# Swaps in a nanobody against a CENP-V/GFA domain protein

The target is a CENP-V/GFA domain-containing protein from Gammaproteobacteria.

Target sequence: MKHTLETYKGSCLCKEISFEVHGFEQHIAHCHCSMCRKFHGSAYGTLAKVHELTWLSGKELLKEYVAPNGTTRTFCSHCGSSIGFRSKGCSLSEIELALALFDEDIPVQIDAHIFTDYKSNWDEITSALPQYQEGRKLPD

Starting nanobody, numbered sequentially along the chain: EVQLQASGGGLVQAGGSLRLSCAASRSIREFLSMGWYRQAPGKQRELVASIMSDGSPYYPDSVKGRFAISRDNAENTVYLQMNSLKPEDTAVYYCNTFNPNEPAFWGQGTQVTVSS

The predicted pose of the binder on its target:
Amino acid sequence: MKHTLETYKGSCLCKEISFEVHGFEQHIAHCHCSMCRKFHGSAYGTLAKVHELTWLSGKELLKEYVAPNGTTRTFCSHCGSSIGFRSKGCSLSEIELALALFDEDIPVQIDAHIFTDYKSNWDEITSALPQYQEGRKLPD
Amino acid sequence: EVQLQASGGGLVQAGGSLRLSCAASRSIREFLSMGWYRQAPGKQRELVASIMSDGSPYYPDSVKGRFAISRDNAENTVYLQMNSLKPEDTAVYYCNTFNPNEPAFWGQGTQVTVSS
């Protein structure tokens, strides 16, 4: 019988912060909003809601930026790696993690681009994935 | 702004059942997933069930097989059926919404107390 109770590990650039998760919620998008672009230093940010997050090391190095609207972005205080995002009222255990941090292949697929109204002009979306000018719209 | 109202908590004997409801002020079709969390005194809030817009559920091992999450799009409500309750299930239960990179909305908690 194939065992499906695997964990997936990730770490920041300096490796001092490390973690593991047991799974990912589906429907992960590339977010082109200006805050994601600035926080990730990139054309977009890609974060996922995860299941059963455990911090294996370096939790004390996590540092937070709280935006005026109460959203919190978390990064490594040593190396600057963008770690995650949480909305107002969510605790650290409910953080969305940056997919770029995982040190192994993970069982996810990106299925959309969101907030494309805020995309940088120097980046071109060439995939056939659905694009949403704002947040994802779900069918009725 | 979305308002969520969690209800259905109470006092129940070990081995008993409760059904929690989370009624939303807007269509729940707008959210990629909705979830139930619980927090016992002195502990971190933890996920106990989530359900995707397509109906796919997730449960951590601590409740798998005992809890069932479901959704009713017509009533804009998500339910948590809790069976075979144990004293360690005693907590305040909260529901929320999730969309990637967007604000989550949280309901007020409903107390569940399981007596031995």
């Amino acid at each position: 019988m194939k065992h499906t109770l695997e964990t997936y590990k990730g770490s920041c650039l300096c490796k001092e912060i490390s973690f593991e998760v047991h799974g990912f919620e589906q429907h992960i998008a590339h977010c082109h909003c200006s805050m994601c672009r600035k926080f990730h230093g990139s054309a977009y940010g890609t974060l996922a809601k995860v299941h059963e997050l455990t911090w294996l090391s370096g939790k004390e190095l996590l540092k937070e930026y709280v935006a005026p609207n109460g959203t919190t972005r978390t990064f490594c205080s040593h190396c600057g790696s963008s770690i995650g995002f949480r909305s107002k009222g969510c605790s650290l255990s409910e953080i969305e993690l940056a997919l770029a941090l995982f040190d192994e292949d993970i069982p996810v697929q990106i299925d959309a681009h969101i907030f494309t109204d805020y995309k940088s002009n120097w980046d071109e979306i060439t995939s056939a994935l659905p694009q949403y000018q704002e947040g994802r719209k779900l069918p009725d | 702004e979305v308002q969520l109202q969690a209800s259905g908590g109470g006092l129940v004997q070990a081995g008993g059942s409760l059904r929690l409801s989370c009624a939303a002020s807007r269509s729940i079709r707008e959210f990629l997933s909705m979830g139930w969390y619980r927090q016992a005194p002195g502990k971190q809030r933890e996920l106990v069930a989530s359900i995707m817009s397509d109906g796919s559920p997730y449960y951590p091992d601590s409740v798998k097989g005992r809890f069932a999450i479901s959704r009713d799009n017509a009533e804009n409500t998500v339910y948590l059926q809790m069976n075979s309750l144990k004293p360690e299930d005693t907590a305040v239960y909260y529901c929320n919404t999730f969309n990637p990179n967007e604000p989550a909305f949280w309901g007020q908690g409903t107390q569940v107390t399981v007596s031995s």

All structures and binding outcomes described here come from computation, not measurement.

## 1. Glycine in place of Glu102

Glu102, in the nanobody's CDR3 loop, rests against target Phe115. With glycine there, the modelled interaction gets stronger, and this candidate becomes the incumbent, the design on which the next swap is made. Gly102 only grazes target Phe85 and Ser87, so the gain may come from shedding a charge or freeing the backbone.

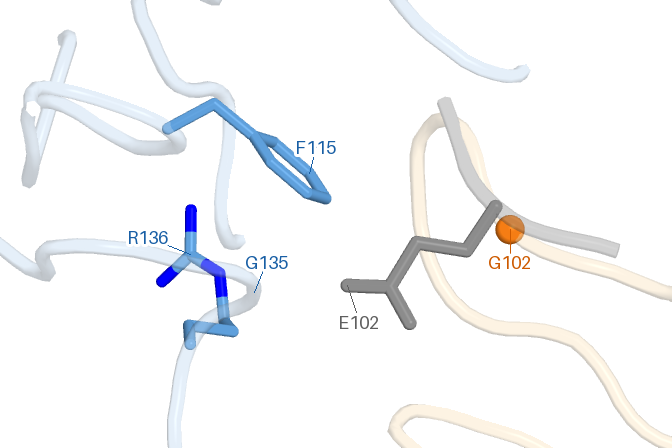
Glycine in place of Glu102, with the old side chain gray, the new residue orange, and target Phe115, Gly135 and Arg136 blue. Throughout, dashed lines are the polar contacts of just the one model drawn; the text goes by what most predictions agree on, which may be fewer bonds.

## 2. Leucine in place of Phe98

Phe98 of CDR3 lies against target Lys49 and Glu96. The leucine candidate ranks far worse and is dropped. It has no reliable bound pose; perhaps leucine cannot cover those side chains as a flat ring does.

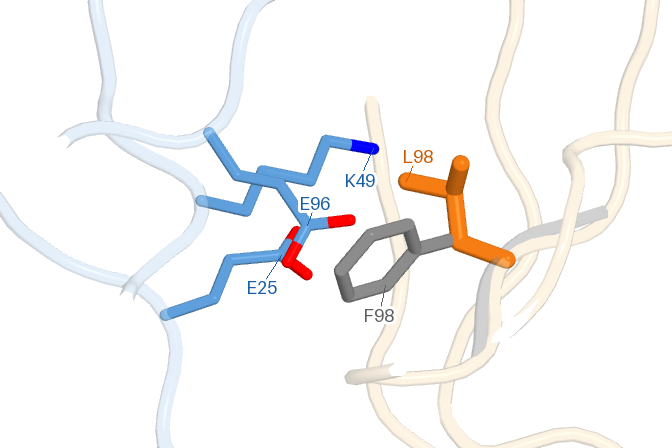
Leucine in place of Phe98, overlaid on the incumbent's pose beside target Glu25, Lys49 and Glu96.

## 3. Tyrosine in place of Ala104

In CDR3, Ala104 hydrogen-bonds through its backbone to target Ser87. Tyrosine is predicted to weaken binding greatly, so alanine stays. The complex cannot be modelled with confidence, possibly because this close backbone approach leaves no room for a ring.

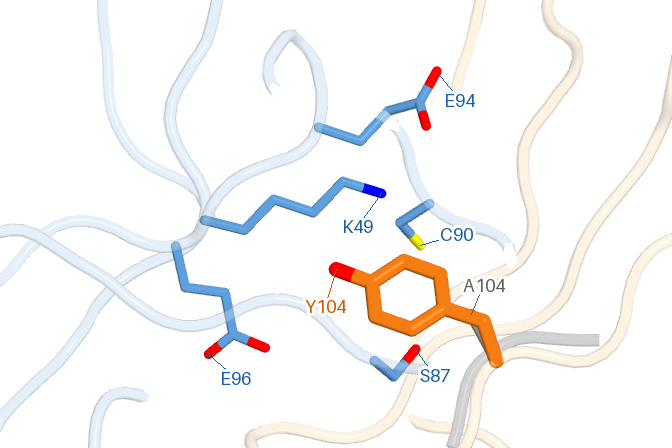
Tyrosine in place of Ala104, with target Lys49, Ser87, Cys90, Glu94 and Glu96.

## 4. Glycine in place of Ser50

Ser50 of CDR2 forms a hydrogen bond with target Glu25. Glycine comes out far behind in the prediction and is set aside. No dependable pose emerges, but removing the hydroxyl and loosening the backbone could both contribute.

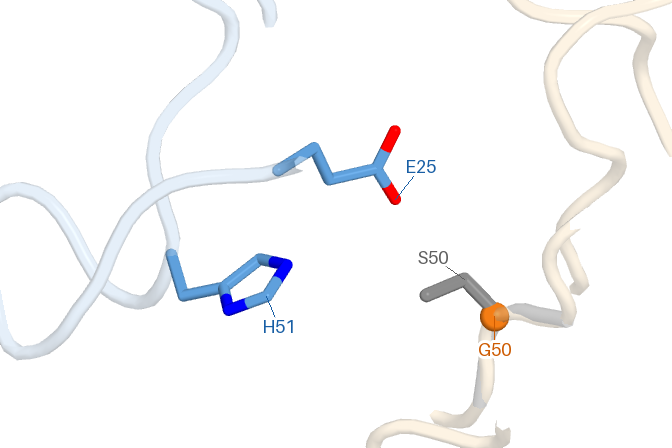
Glycine in place of Ser50, overlaid on the incumbent's pose beside target Glu25 and His51.

## 5. Glutamate in place of Phe98

This swap puts an acid where the CDR3 ring meets target Lys49 and Glu96. The modelled interaction gets much weaker, and Phe98 remains. The candidate's placement is uncertain. Glutamate could in principle pair with the lysine, but it sacrifices the ring and may repel Glu96.

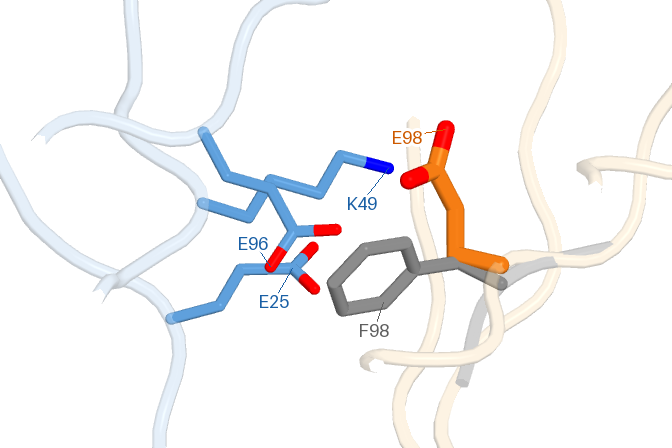
Glutamate in place of Phe98, superimposed on the incumbent's pose with target Glu25, Lys49 and Glu96.

## 6. Glutamine in place of Asn101

Asn101 of CDR3 touches target Cys31 and Ile114, and its backbone hydrogen-bonds to target Glu96. Glutamine ranks better and joins Gly102 in the incumbent. It keeps the backbone bond, adds a side-chain bond to Glu96 and settles against target Leu47 and Phe85, probably helped by its longer reach. Elsewhere, nanobody Arg29 gains a salt bridge to target Asp140.

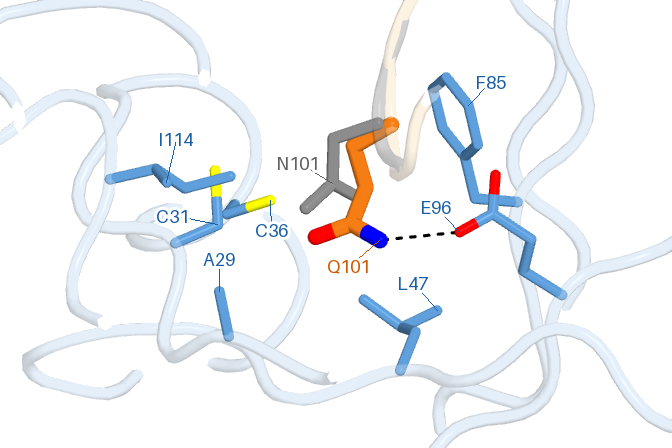
Glutamine in place of Asn101, with target Cys31, Leu47, Phe85, Glu96 and Ile114.

## 7. Glycine in place of Pro103

Pro103 of CDR3 makes only glancing contact with target Ser87. The prediction puts glycine far behind, and proline is retained. Gly103 brushes the same serine, but nanobody Arg29 loses its salt bridge to target Asp140, and nanobody Gln101 its side-chain bond to target Glu96. Proline's rigidity may hold the loop in position.

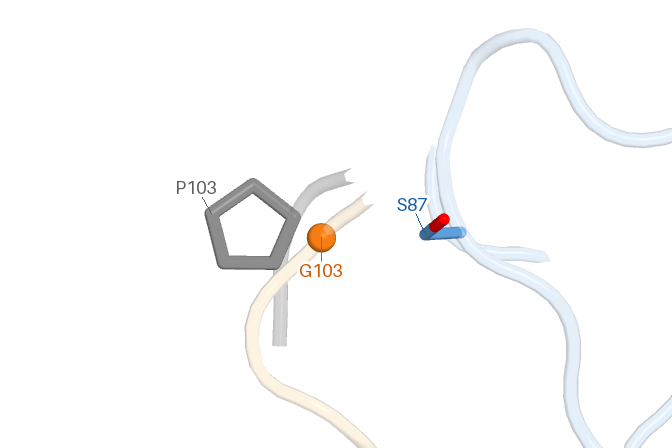
Glycine in place of Pro103, beside target Ser87.

## 8. Tryptophan in place of Phe98

Here the CDR3 ring lying on target Lys49 and Glu96 is enlarged. The candidate ranks worse, and the incumbent stands. Trp98 keeps those contacts and adds a hydrogen bond to Glu96, yet nanobody Ser33 loses its bond to target Glu25. The bigger ring may nudge its neighbours out of alignment.

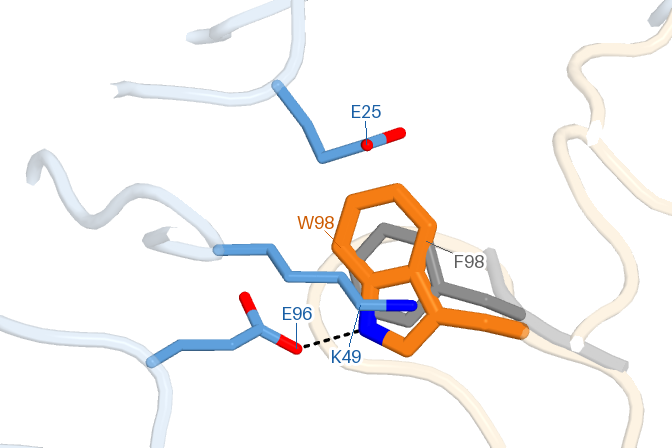
Tryptophan in place of Phe98, with target Glu25, Lys49 and Glu96.

## 9. Lysine in place of Ser50

A long, positive side chain replaces the CDR2 serine bonded to target Glu25. The swap is predicted to weaken binding sharply and is discarded. Lys50 lies against Glu25 and forms a salt bridge with it, but also approaches target Lys49. Nanobody Tyr37 loses its hydrogen bond to that lysine, and nanobody Arg29 its salt bridge to target Asp140. Repulsion and crowding plausibly outweigh the new pairing.

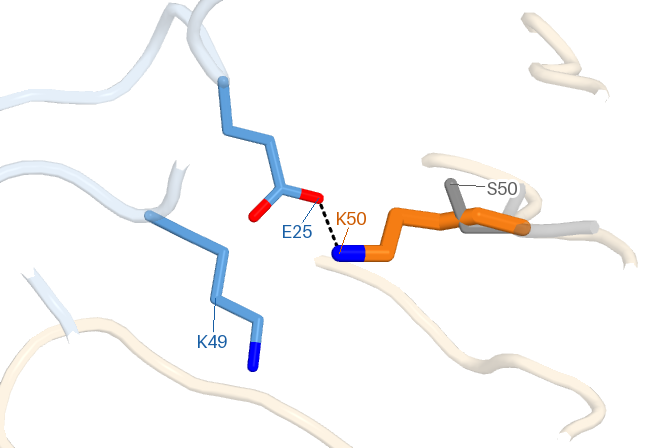
Lysine in place of Ser50, with target Glu25 and Lys49.

## 10. Proline in place of Gln101

Gln101 of CDR3 contacts target Leu47 and Phe85 and bonds to target Glu96 through both backbone and side chain. With proline the modelled interaction gets weaker, so glutamine stays. Pro101 instead meets target Ile114 and Phe115, while the backbone of nanobody Gly102 gains a bond to target Ser87. Proline cannot donate hydrogen bonds, and losing those to Glu96 is the likely cost.

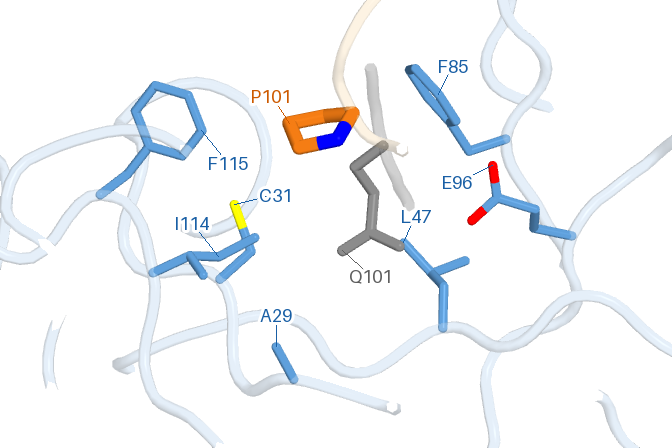
Proline in place of Gln101, with target Leu47, Phe85, Glu96, Ile114 and Phe115.

## 11. Aspartate in place of Pro103

The CDR3 proline that skims target Ser87 gives way to an acid. This candidate ranks far below the incumbent and is not kept. It yields no trustworthy pose, though the result, like that for glycine, suggests the loop depends on proline's constraint.

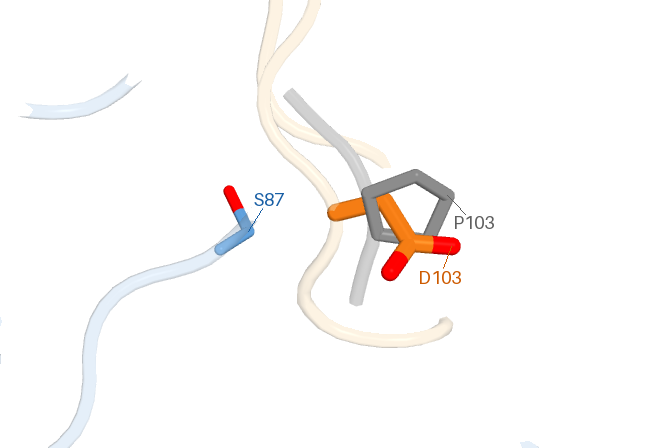
Aspartate in place of Pro103, overlaid on the incumbent's pose near target Ser87.

## 12. Aspartate in place of Gly102

Gly102 of CDR3 lightly touches target Phe85 and Ser87. Aspartate makes the modelled interaction far weaker, leaving glycine in place. Asp102 only brushes target Ser87, Phe115 and Gly135, and the salt bridge from nanobody Arg29 to target Asp140 disappears. Both acids tried here trail glycine, which could reflect charge, bulk or backbone geometry.

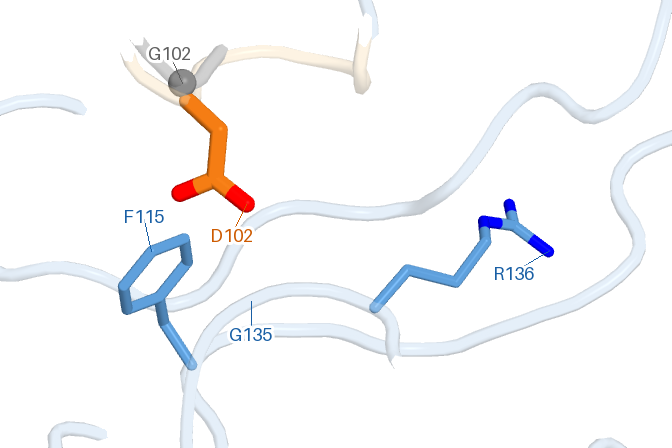
Aspartate in place of Gly102, with target Phe115, Gly135 and Arg136.

## 13. Lysine in place of Arg29

Arg29 of CDR1 rests on target Asp140 and forms a salt bridge with it. Predicted binding is essentially unchanged with lysine, and the incumbent keeps arginine. Lys29 gives up the bridge and merely grazes target Leu138, suggesting that this pairing contributes little and is unlikely to explain the earlier setbacks alone.

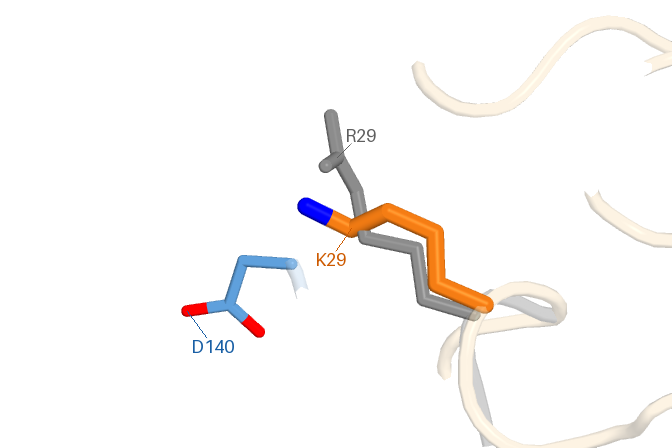
Lysine in place of Arg29, beside target Asp140.

## 14. Tyrosine in place of Ser53

Ser53 of CDR2 scarcely reaches target Leu138. Tyrosine comes out ahead in the prediction and is carried forward. Tyr53 lies against target His27, Leu138 and Pro139, while nanobody Phe98 gains contact with target Glu25. The ring probably covers a surface that serine is too small to use.

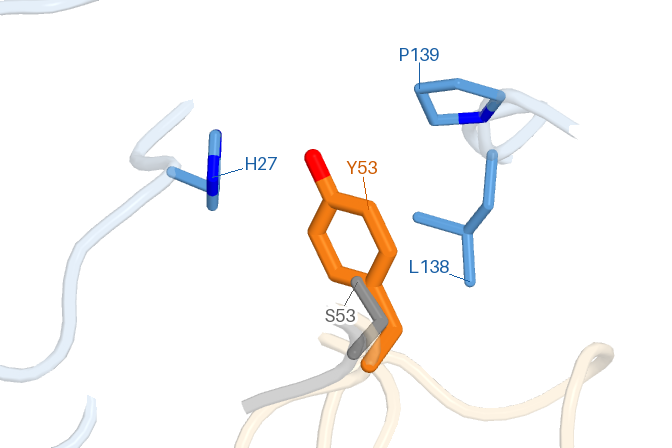
Tyrosine in place of Ser53, with target His27, Leu138 and Pro139.

## 15. Tryptophan in place of Tyr53

Tyr53 of CDR2 spans target His27, Leu138 and Pro139. Tryptophan ranks about level, so tyrosine remains. Trp53 keeps the contacts with Leu138 and Pro139 but not His27, which suggests that either ring covers the nonpolar patch adequately.

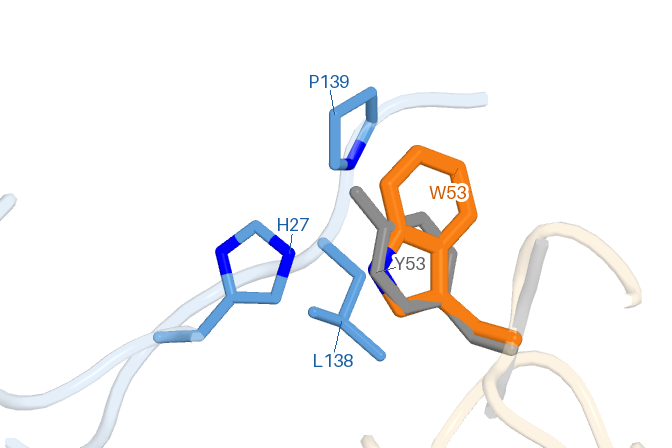
Tryptophan in place of Tyr53, with target His27, Leu138 and Pro139.

## 16. Asparagine in place of Gln101

This swap restores the original CDR3 residue where glutamine touches target Leu47 and Phe85 and bonds to target Glu96. It is predicted to weaken binding and is not adopted. Asn101 contacts target Cys31 and retains only the backbone bond to Glu96, supporting the inference that glutamine's length matters.

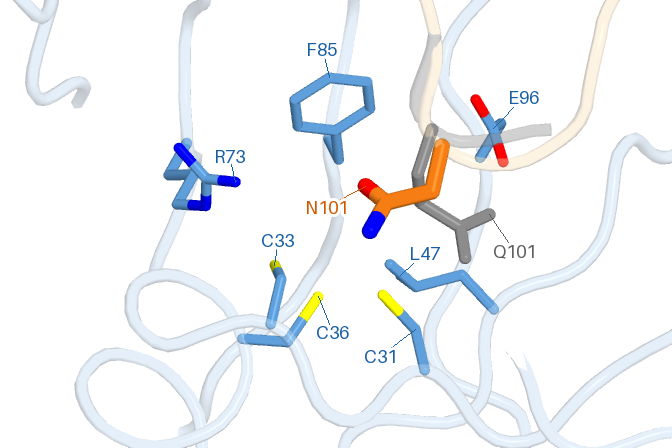
Asparagine in place of Gln101, with target Cys31, Leu47, Phe85 and Glu96.

## 17. Tyrosine in place of Ser33

Ser33 of CDR1 hydrogen-bonds to target Glu25. The tyrosine candidate falls far behind in the prediction, and serine stays. No convincing bound arrangement is found; the ring may be too bulky to put its hydroxyl where serine's sits.

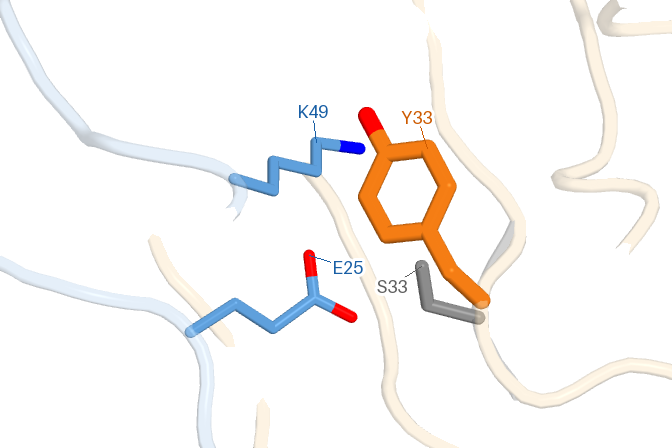
Tyrosine in place of Ser33, superimposed on the incumbent's pose with target Glu25 and Lys49.

## The resulting design

The best design overall carries glycine in place of Glu102, glutamine in place of Asn101 and tyrosine in place of Ser53. It ranks far better than the starting nanobody, and its interface is predicted with confidence.

Final sequence: EVQLQASGGGLVQAGGSLRLSCAASRSIREFLSMGWYRQAPGKQRELVASIMYDGSPYYPDSVKGRFAISRDNAENTVYLQMNSLKPEDTAVYYCNTFNPQGPAFWGQGTQVTVSS

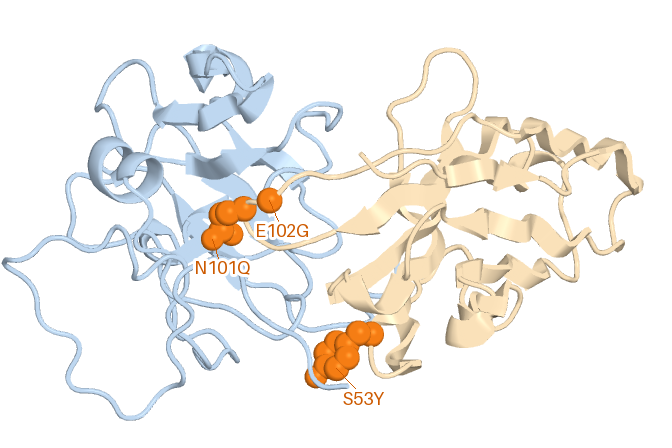
The whole final complex, with the target pale blue, the nanobody pale orange and the side chains that differ from the start as orange spheres.

## What this target wants from a binder

In CDR3, the predictions favor phenylalanine at 98, lying across target Glu25, Lys49 and Glu96, and glutamine at 101, long enough to reach target Leu47 and Phe85 while bonding to Glu96. Next come Gly102, Pro103 and Ala104, which seem to serve mainly through loop shape and compactness.

In the other loops, they favor an aromatic ring at 53 over target Leu138 and Pro139, and small, polar serines at 33 and 50 near target Glu25, although only Ser33 keeps that hydrogen bond in the final model. Position 29 accepts arginine or lysine.

Other nanobody residues share the modelled interface but are untested by swaps. Leu32 meets target His27, Met52 meets target Glu25, and Tyr58 meets target His51 and Glu52. Framework residues Tyr37, Arg45 and Trp106 gather around target Glu94.

The predictions disfavor acids at 98, 102 and 103, bulky rings at 33 and 104, and glycine at 50 or 103. They also count against adding a polar contact at the expense of existing ones, as with lysine at 50, tryptophan at 98 or proline at 101.